# Side-chain changes in a nanobody against a polyketide cyclase family protein

The starting design was a 119-residue nanobody (VHH), modelled against a polyketide cyclase/dehydrase/lipid transport protein. Every structure and binding effect described here came from computation rather than measurement.

Target sequence: MFRHSERLRRLADRDGVTVHTADRTGPPDEWTVRLTAPTGRTTAAWAFRAPGDEPPRVGDVLEQWLSIATRHHPMLAVPEPVRSALAADLGALLGDRLPEYLAGLGRAERSS

Starting nanobody: EVQLVESGGGVVQPGGSLRLSCAASGFTLRTSWNYWYRQAAGIERELIASILPDGSTNYVDSVKGRFTISRDNSENTMYLQMNSLRAEDTGLYYCATVYFGESGLPLVWGQGTLVTVSS

Here is the predicted structure of the unmutated complex.
Amino acid sequence: MFRHSERLRRLADRDGVTVHTADRTGPPDEWTVRLTAPTGRTTAAWAFRAPGDEPPRVGDVLEQWLSIATRHHPMLAVPEPVRSALAADLGALLGDRLPEYLAGLGRAERSS
Amino acid sequence: EVQLVESGGGVVQPGGSLRLSCAASGFTLRTSWNYWYRQAAGIERELIASILPDGSTNYVDSVKGRFTISRDNSENTMYLQMNSLRAEDTGLYYCATVYFGESGLPLVWGQGTLVTVSS
């Protein structure tokens, strides 16, 4: 279940971040997805998993990918090089808005 | 220990210049997402400039052409050069960074440096 997806969708709508491509790669629950921003930045193709046959929605994709990149996804873990590459790709996509998306995920900021 | 420390704020006349510094420790600025924010009295904190790991920069329209963000990787410090300052630039200036921590992508803030543009 995507708990923060609506919040992340609203940020994406504000910023023009959209699903660029979404290709089903495994029934019933696997897609390969790219996101894009109006800056012209587009992510690499990453896996997205959700139950059902509905096309991936940008809020759900952002929630899953940010949860993986921040090591907070309860079910999906990836090797550290993959997590780091995904985090870098999302950081490039979201740019100066990255902190707002991290806050939208419900993750607390850390201070020194 | 992860820390950001701003310096360089002060009182300046309109049309003047200031250079703010943000020294980072405990992580590397080169591979991080680095930002300057400002907060005027009674207003929410606003992002004004960013520099990304690939070196690309962005600015809000109100500071474009007057402010320049830069990074010195050898000193692990970023800067904000502020030229042609105006009264509306008065505020508390914060640096902020999203970095690759041992876990997560933590956001760290400096404590702020005050800029007063007084006519």

Residues are numbered sequentially along each chain, without an antibody numbering scheme.

The nanobody lay across a largely helical surface. In CDR1, its W33 rested on target A87, A88, G91 and L98, while Y35 reached target G95, D96 and P99. In CDR2, L52 covered target G95, and D54 and S56 made polar contacts with target R41. From CDR3, V98, F100 and L105 leaned on the helices, and L107 paired its backbone with target R110. Framework residues Q3 and L47 met target S112 and D96, respectively.

## S50→K

Lysine at this CDR2 position made the modelled interaction weaker than in the starting design. The serine had only grazed target D96. A positive charge might seem a natural partner for that aspartate, but the variant could not be placed reliably on the target, perhaps because lysine was too long for the space.

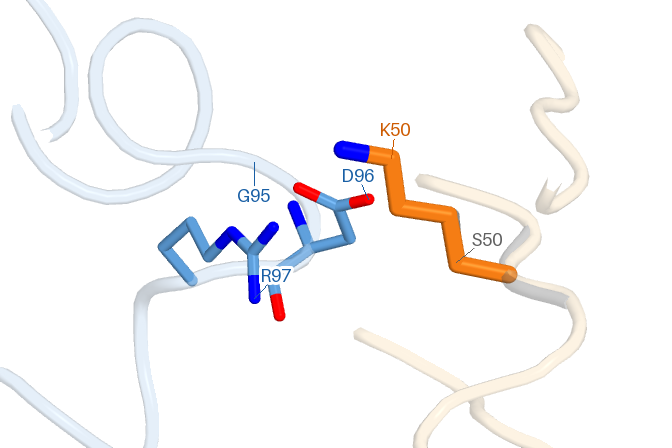
S50→K laid onto the earlier pose near target G95, D96 and R97, with the old side chain gray, the new one orange and target residues blue. These views use one predicted model apiece and draw its polar contacts as dashes; the text counts only contacts that most of the models share.

## V98→L

This CDR3 change brought a predicted loss against the starting design. The binder's valine had nestled against target L98 and L102, a hydrophobic patch on a helix. Leucine kept the nonpolar chemistry but gave no dependable pose, suggesting that its longer, differently branched shape fitted less well.

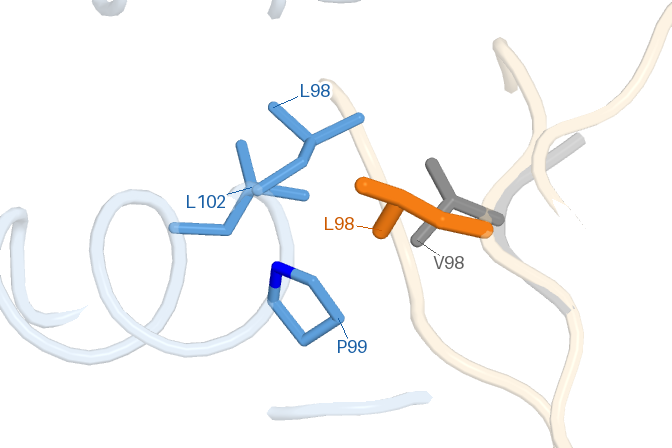
V98→L superimposed on the earlier pose, with target L98, P99 and L102.

## L107→N

Predicted affinity fell when asparagine replaced this CDR3 leucine. Binder L107 had lain against target P99 and E109 while forming a backbone hydrogen bond with R110. The variant's position was uncertain. Asparagine could in principle make the same backbone bond, so the missing nonpolar surface was the likelier cause.

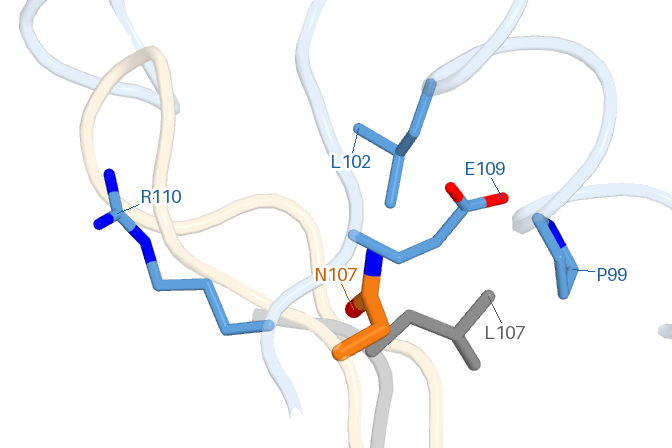
L107→N laid onto the earlier pose beside target P99, L102, E109 and R110.

## Y35→T

Threonine in place of this CDR1 tyrosine weakened the modelled interaction, and the starting design remained the best so far. Binder Y35 had hydrogen-bonded to the backbone of target G95 and rested against D96 and P99. No clear binding arrangement emerged with threonine, which also carried a hydroxyl but probably lacked the reach to use it.

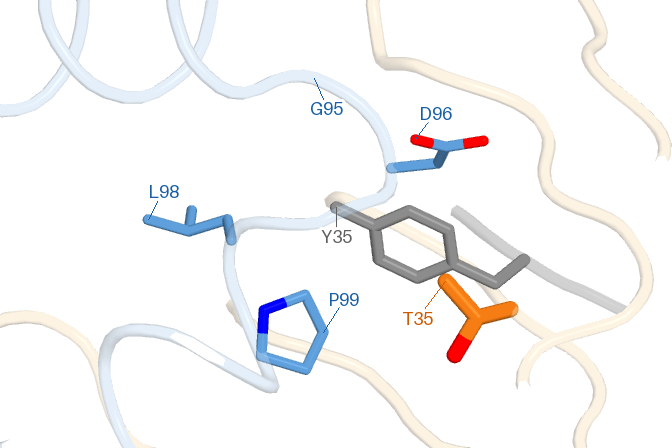
Y35→T with target G95, D96, L98 and P99.

## L52→F

Phenylalanine at this CDR2 position gave a predicted gain, and the variant became the best design so far. Leucine had touched target G95, whereas the ring extended over both G95 and D96. Glycine leaves its backbone exposed, and a flat aromatic face plausibly covered this loop better. The gain came even though binder D54 lost its salt bridge to target R41. F52 was carried forward.

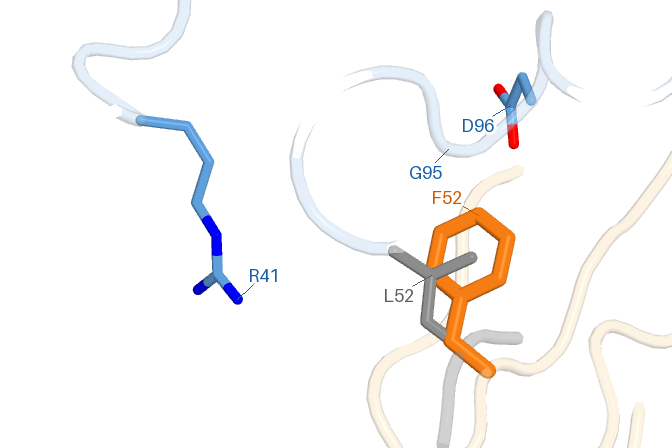
L52→F with target R41, G95 and D96.

## W33→F

Compared with the design carrying F52, this CDR1 change caused a large predicted loss. Binder W33 had covered target A88, G91 and L98 and donated a hydrogen bond to the backbone of G91. Phenylalanine offered a smaller ring and no side-chain donor. Either difference could have mattered, and the complex was too uncertain to tell them apart.

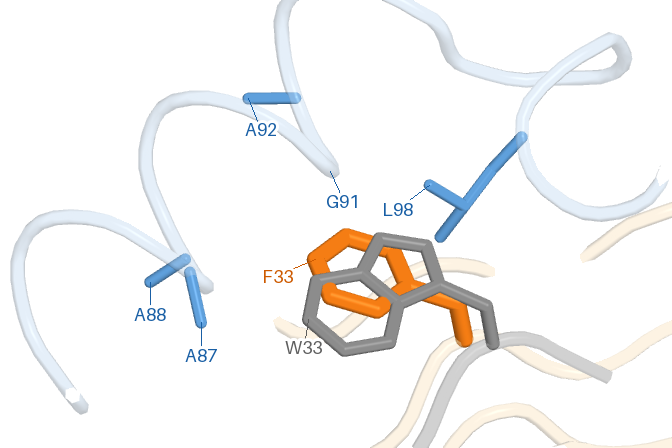
W33→F beside target A87, A88, G91, A92 and L98.

## F100→W

Enlarging this CDR3 aromatic residue made the modelled interaction much weaker. Binder F100 had sat on target S84, A87 and A88, a stretch of helix lined with small side chains. With tryptophan, the nanobody found no convincing placement. The patch may have suited a single ring but been unable to accommodate the broader indole in that orientation.

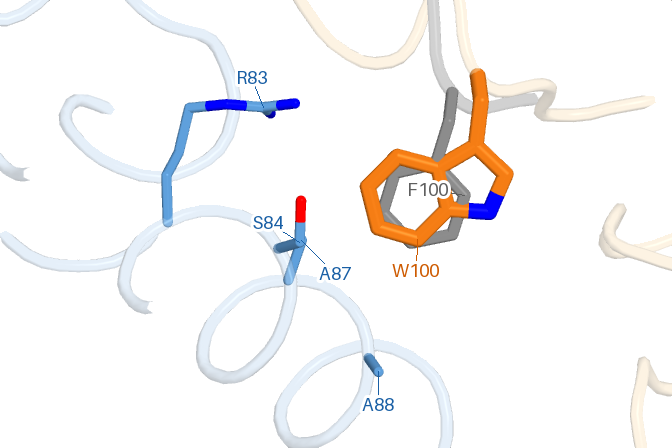
F100→W next to target R83, S84, A87 and A88.

## W33→K

With lysine at this CDR1 position, predicted affinity fell sharply. The tryptophan had spread across target A88, G91 and L98 and bonded to the G91 backbone, while the lysine variant had no trustworthy pose. Lysine can donate hydrogen bonds, but it is flexible and charged. Taken with the phenylalanine result, this suggested that the site favored a broad ring and a donor together.

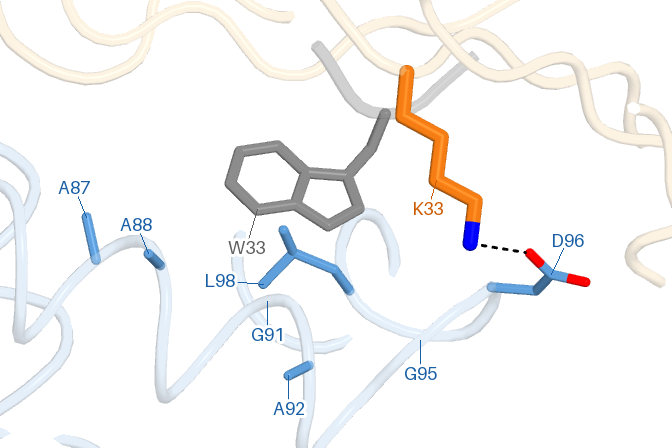
W33→K among target residues including A88, G91, D96 and L98.

## V98→F

A large predicted loss followed this change in CDR3. Valine had fitted against target L98 and L102, and no contacts could be assigned with confidence once phenylalanine replaced it. Both larger hydrophobic residues had now fared worse than valine, which pointed to limited room at this position.

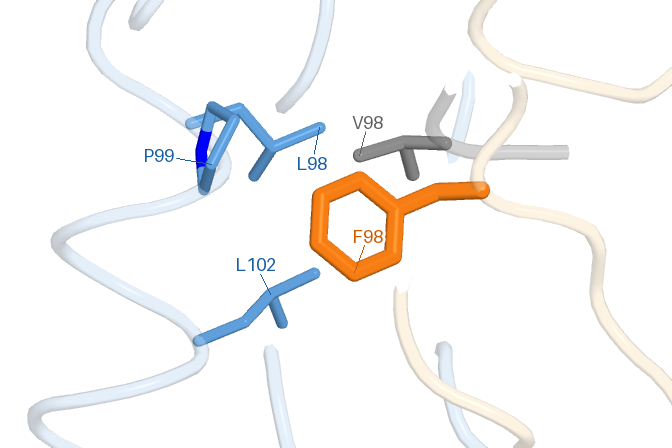
V98→F with target L98, P99 and L102.

## F52→N

The modelled interaction became far weaker with asparagine at this CDR2 position. The phenylalanine ring had covered target G95 and D96, and without it the binding geometry was unresolved. A small amide probably could not supply the same surface, consistent with the earlier advantage of phenylalanine over leucine.

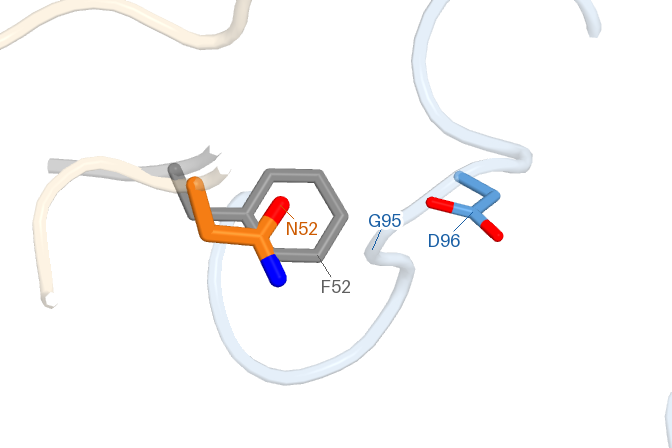
F52→N beside target G95 and D96.

## S50→N

Predicted affinity dropped steeply on this modest enlargement in CDR2. In the best design so far, binder S50 formed a hydrogen bond with target D96. Asparagine can also donate to a carboxylate, yet the variant produced no reliable complex. As with lysine, the likely difficulty was fitting a longer side chain where serine had been.

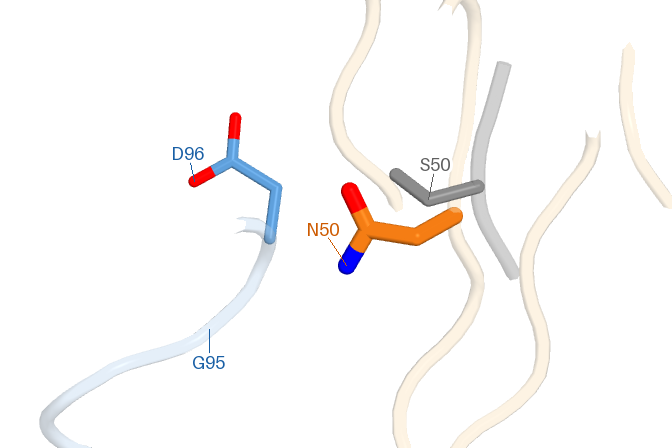
S50→N near target G95 and D96.

## L107→E

Glutamate at this CDR3 position produced a large predicted loss. The leucine had made side-chain contact with target P99 and E109 alongside its backbone bond to R110. Although the variant's pose was uncertain, the chemistry offered a plausible reason: a negative charge had replaced a nonpolar group next to a proline and an acidic target residue.

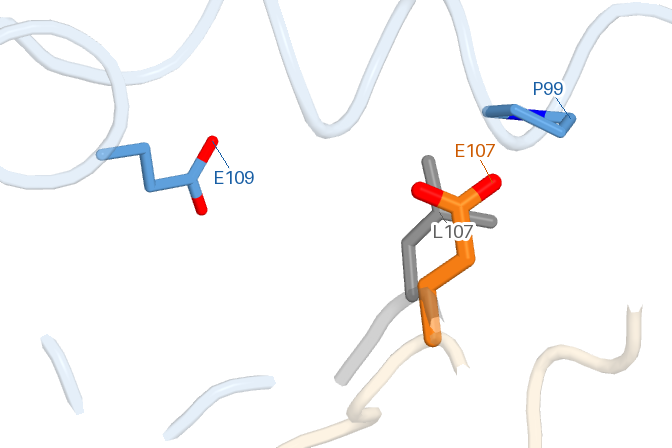
L107→E with target P99 and E109.

## Y35→S

Shrinking this CDR1 residue to serine greatly weakened the modelled interaction. Tyrosine had spanned target D96 and P99 and reached the backbone of G95. Like threonine, serine left the nanobody without a well-defined position. A hydroxyl held close to the binder's own backbone was apparently no substitute for one at the tip of a ring.

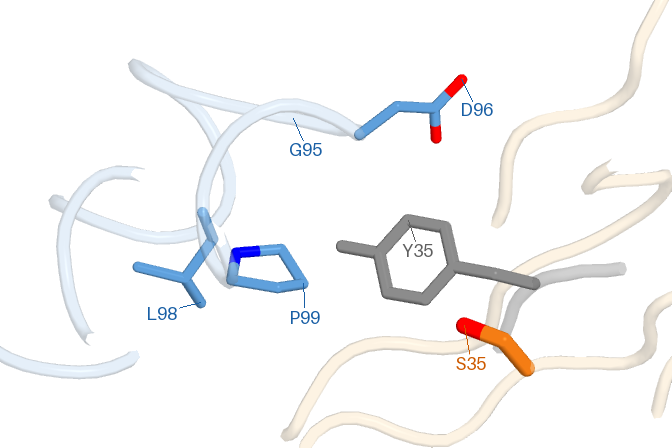
Y35→S beside target G95, D96, L98 and P99.

## S50→Y

Tyrosine at this CDR2 site lowered predicted affinity by a wide margin. The change exchanged the serine that had bonded to target D96 for a bulky ring, and no credible pose resulted. Lysine, asparagine and tyrosine differed in chemistry but were all larger than serine, making crowding the simplest shared explanation.

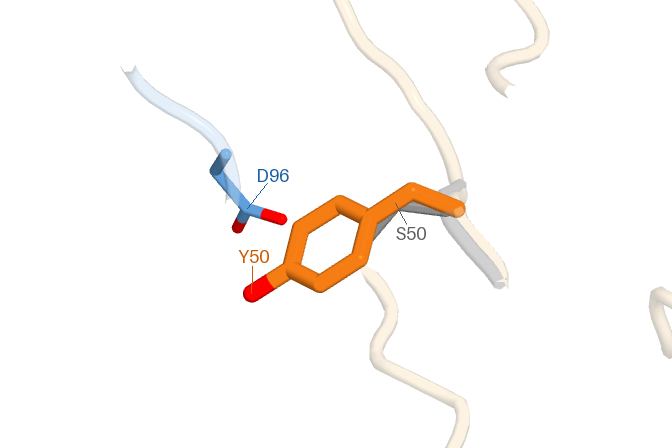
S50→Y superimposed on the earlier pose next to target D96.

## L107→D

The modelled interaction was much weaker with aspartate in this part of CDR3. Leucine's contacts with target P99, E109 and R110 gave way to an arrangement too uncertain to interpret. Repulsion from target E109 may have contributed. However, neutral asparagine had also lost ground, so removal of the hydrophobic side chain better explained all three replacements.

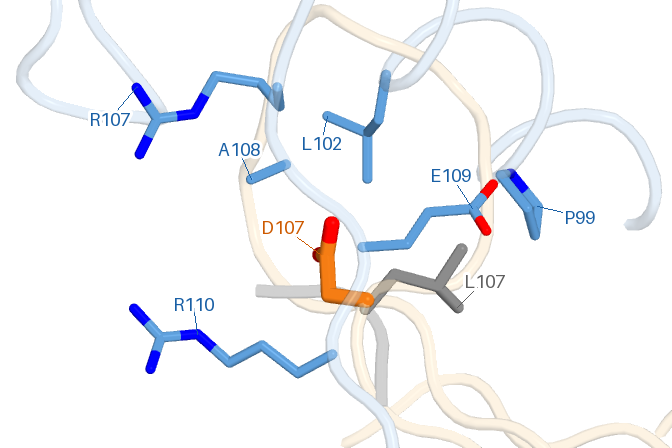
L107→D laid onto the earlier pose, with target residues including P99, L102, E109 and R110.

## F52→Y

Adding a hydroxyl to this CDR2 ring led to a predicted loss, so phenylalanine stayed. Tyrosine still rested on target G95, and it formed hydrogen bonds with the backbone and side chain of D96, where phenylalanine had simply made close contact. Elsewhere, backbone hydrogen bonds disappeared between binder E102 and target R71, and from binder L4 and W109 to target S112. Satisfying the hydroxyl may have shifted the nanobody enough to cost more than the new bonds returned.

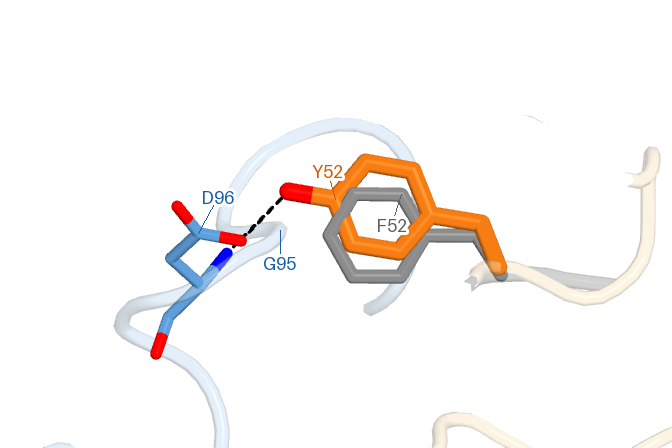
F52→Y with target G95 and D96.

## S103→E

Predicted affinity was essentially unchanged by glutamate at this CDR3 position, and the change was not kept. Serine had only brushed target T70 and R71, and glutamate made no lasting contact with the target. Having an arginine nearby was not enough to create a salt bridge, possibly because the new side chain stayed in solvent.

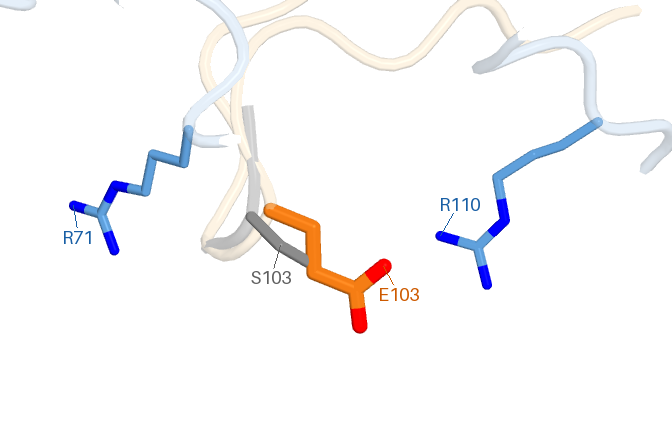
S103→E with target R71 and R110.

## P106→E

Predicted affinity rose markedly with this CDR3 change, making the variant, which also carried F52, the best design so far. Proline had made no persistent target contact, whereas glutamate formed a salt bridge with target R110. Binder L105 also gained a backbone hydrogen bond with target A69, and the salt bridge between binder D54 and target R41 returned. The new charge pair was a likely contributor, and removing proline may also have let the loop settle differently. This variant could not separate the two effects.

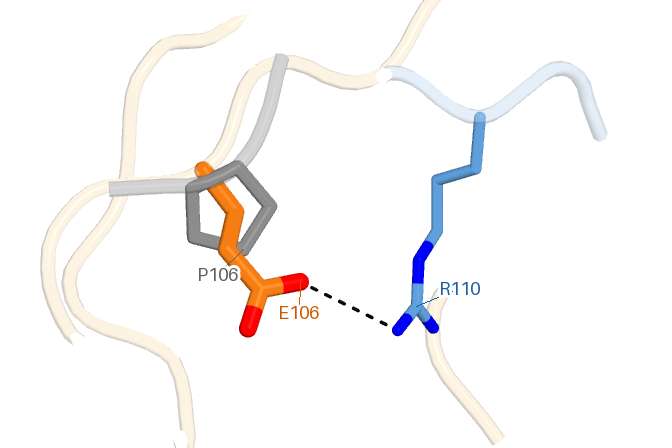
P106→E beside target R110.

## Y35→F

Removing this CDR1 hydroxyl from the design carrying F52 and E106 caused a large predicted loss, and tyrosine was retained. Phenylalanine kept the ring contacts with target D96 and P99 but could not hydrogen-bond to the G95 backbone. Binder W33 also lost its bond to target G91, binder D54 its salt bridge to target R41, and binder N58 its contact with target D96. The hydroxyl therefore seemed to help hold the surrounding interface in register.

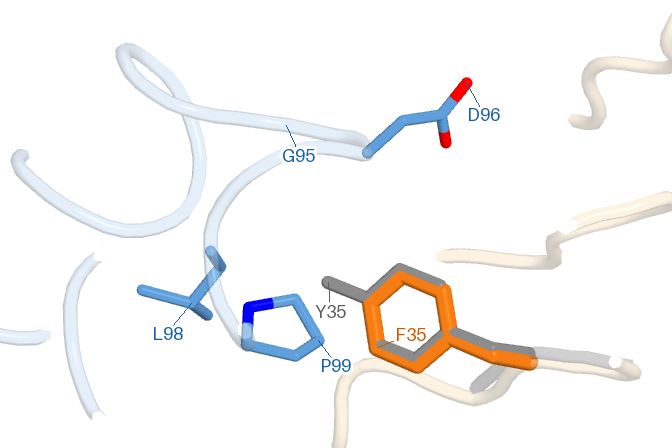
Y35→F with target G95, D96, L98 and P99.

## The final design: L52→F + P106→E

The best design overall combined L52→F + P106→E. Its modelled interaction was far stronger than that of the starting design, and its interface was predicted with confidence.

Final nanobody: EVQLVESGGGVVQPGGSLRLSCAASGFTLRTSWNYWYRQAAGIERELIASIFPDGSTNYVDSVKGRFTISRDNSENTMYLQMNSLRAEDTGLYYCATVYFGESGLELVWGQGTLVTVSS

CDR1 and CDR2 gathered around the target's G95–D96 loop, while CDR3 lay across the helices. The end of CDR3 and the adjoining framework residue W109 ran alongside the target's C-terminal segment, making backbone hydrogen bonds with R110 and S112.

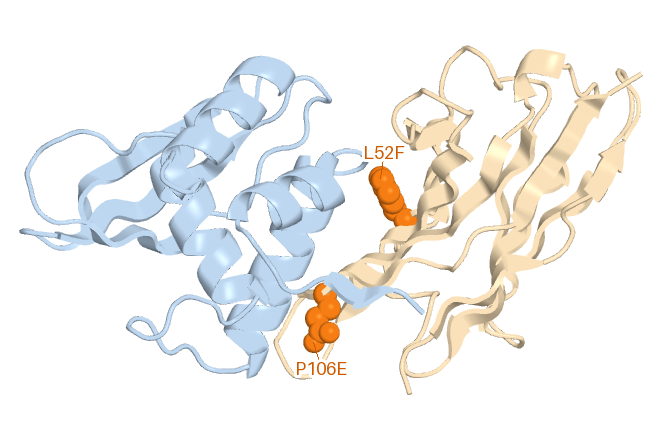
The whole final complex, with the target pale blue, the binder pale orange and the side chains changed by L52→F + P106→E as orange spheres.

## What this target wants from a binder

The predictions favored particular aromatic side chains over the target's small residues and exposed backbone. Binder W33 and Y35 each combined a ring with a hydrogen-bond donor, directed at target G91 and G95, respectively. Phenylalanine was the best residue tried at binder position 52, over target G95 and D96, and at position 100, over target S84, A87 and A88.

They also favored a small serine at binder position 50 beside target D96, a compact valine at 98 against the target's leucines, and a hydrophobic leucine at 107 against target P99. Added charge helped at binder position 106, where glutamate paired with target R110, but made no appreciable difference at 103.

The changes to avoid, according to the models, were extra bulk at binder positions 50, 98 and 100, polar replacements at 52 and 107, and loss of either the ring or the donor at 33 and 35. New local hydrogen bonds did not guarantee a predicted gain when contacts elsewhere in the interface were lost.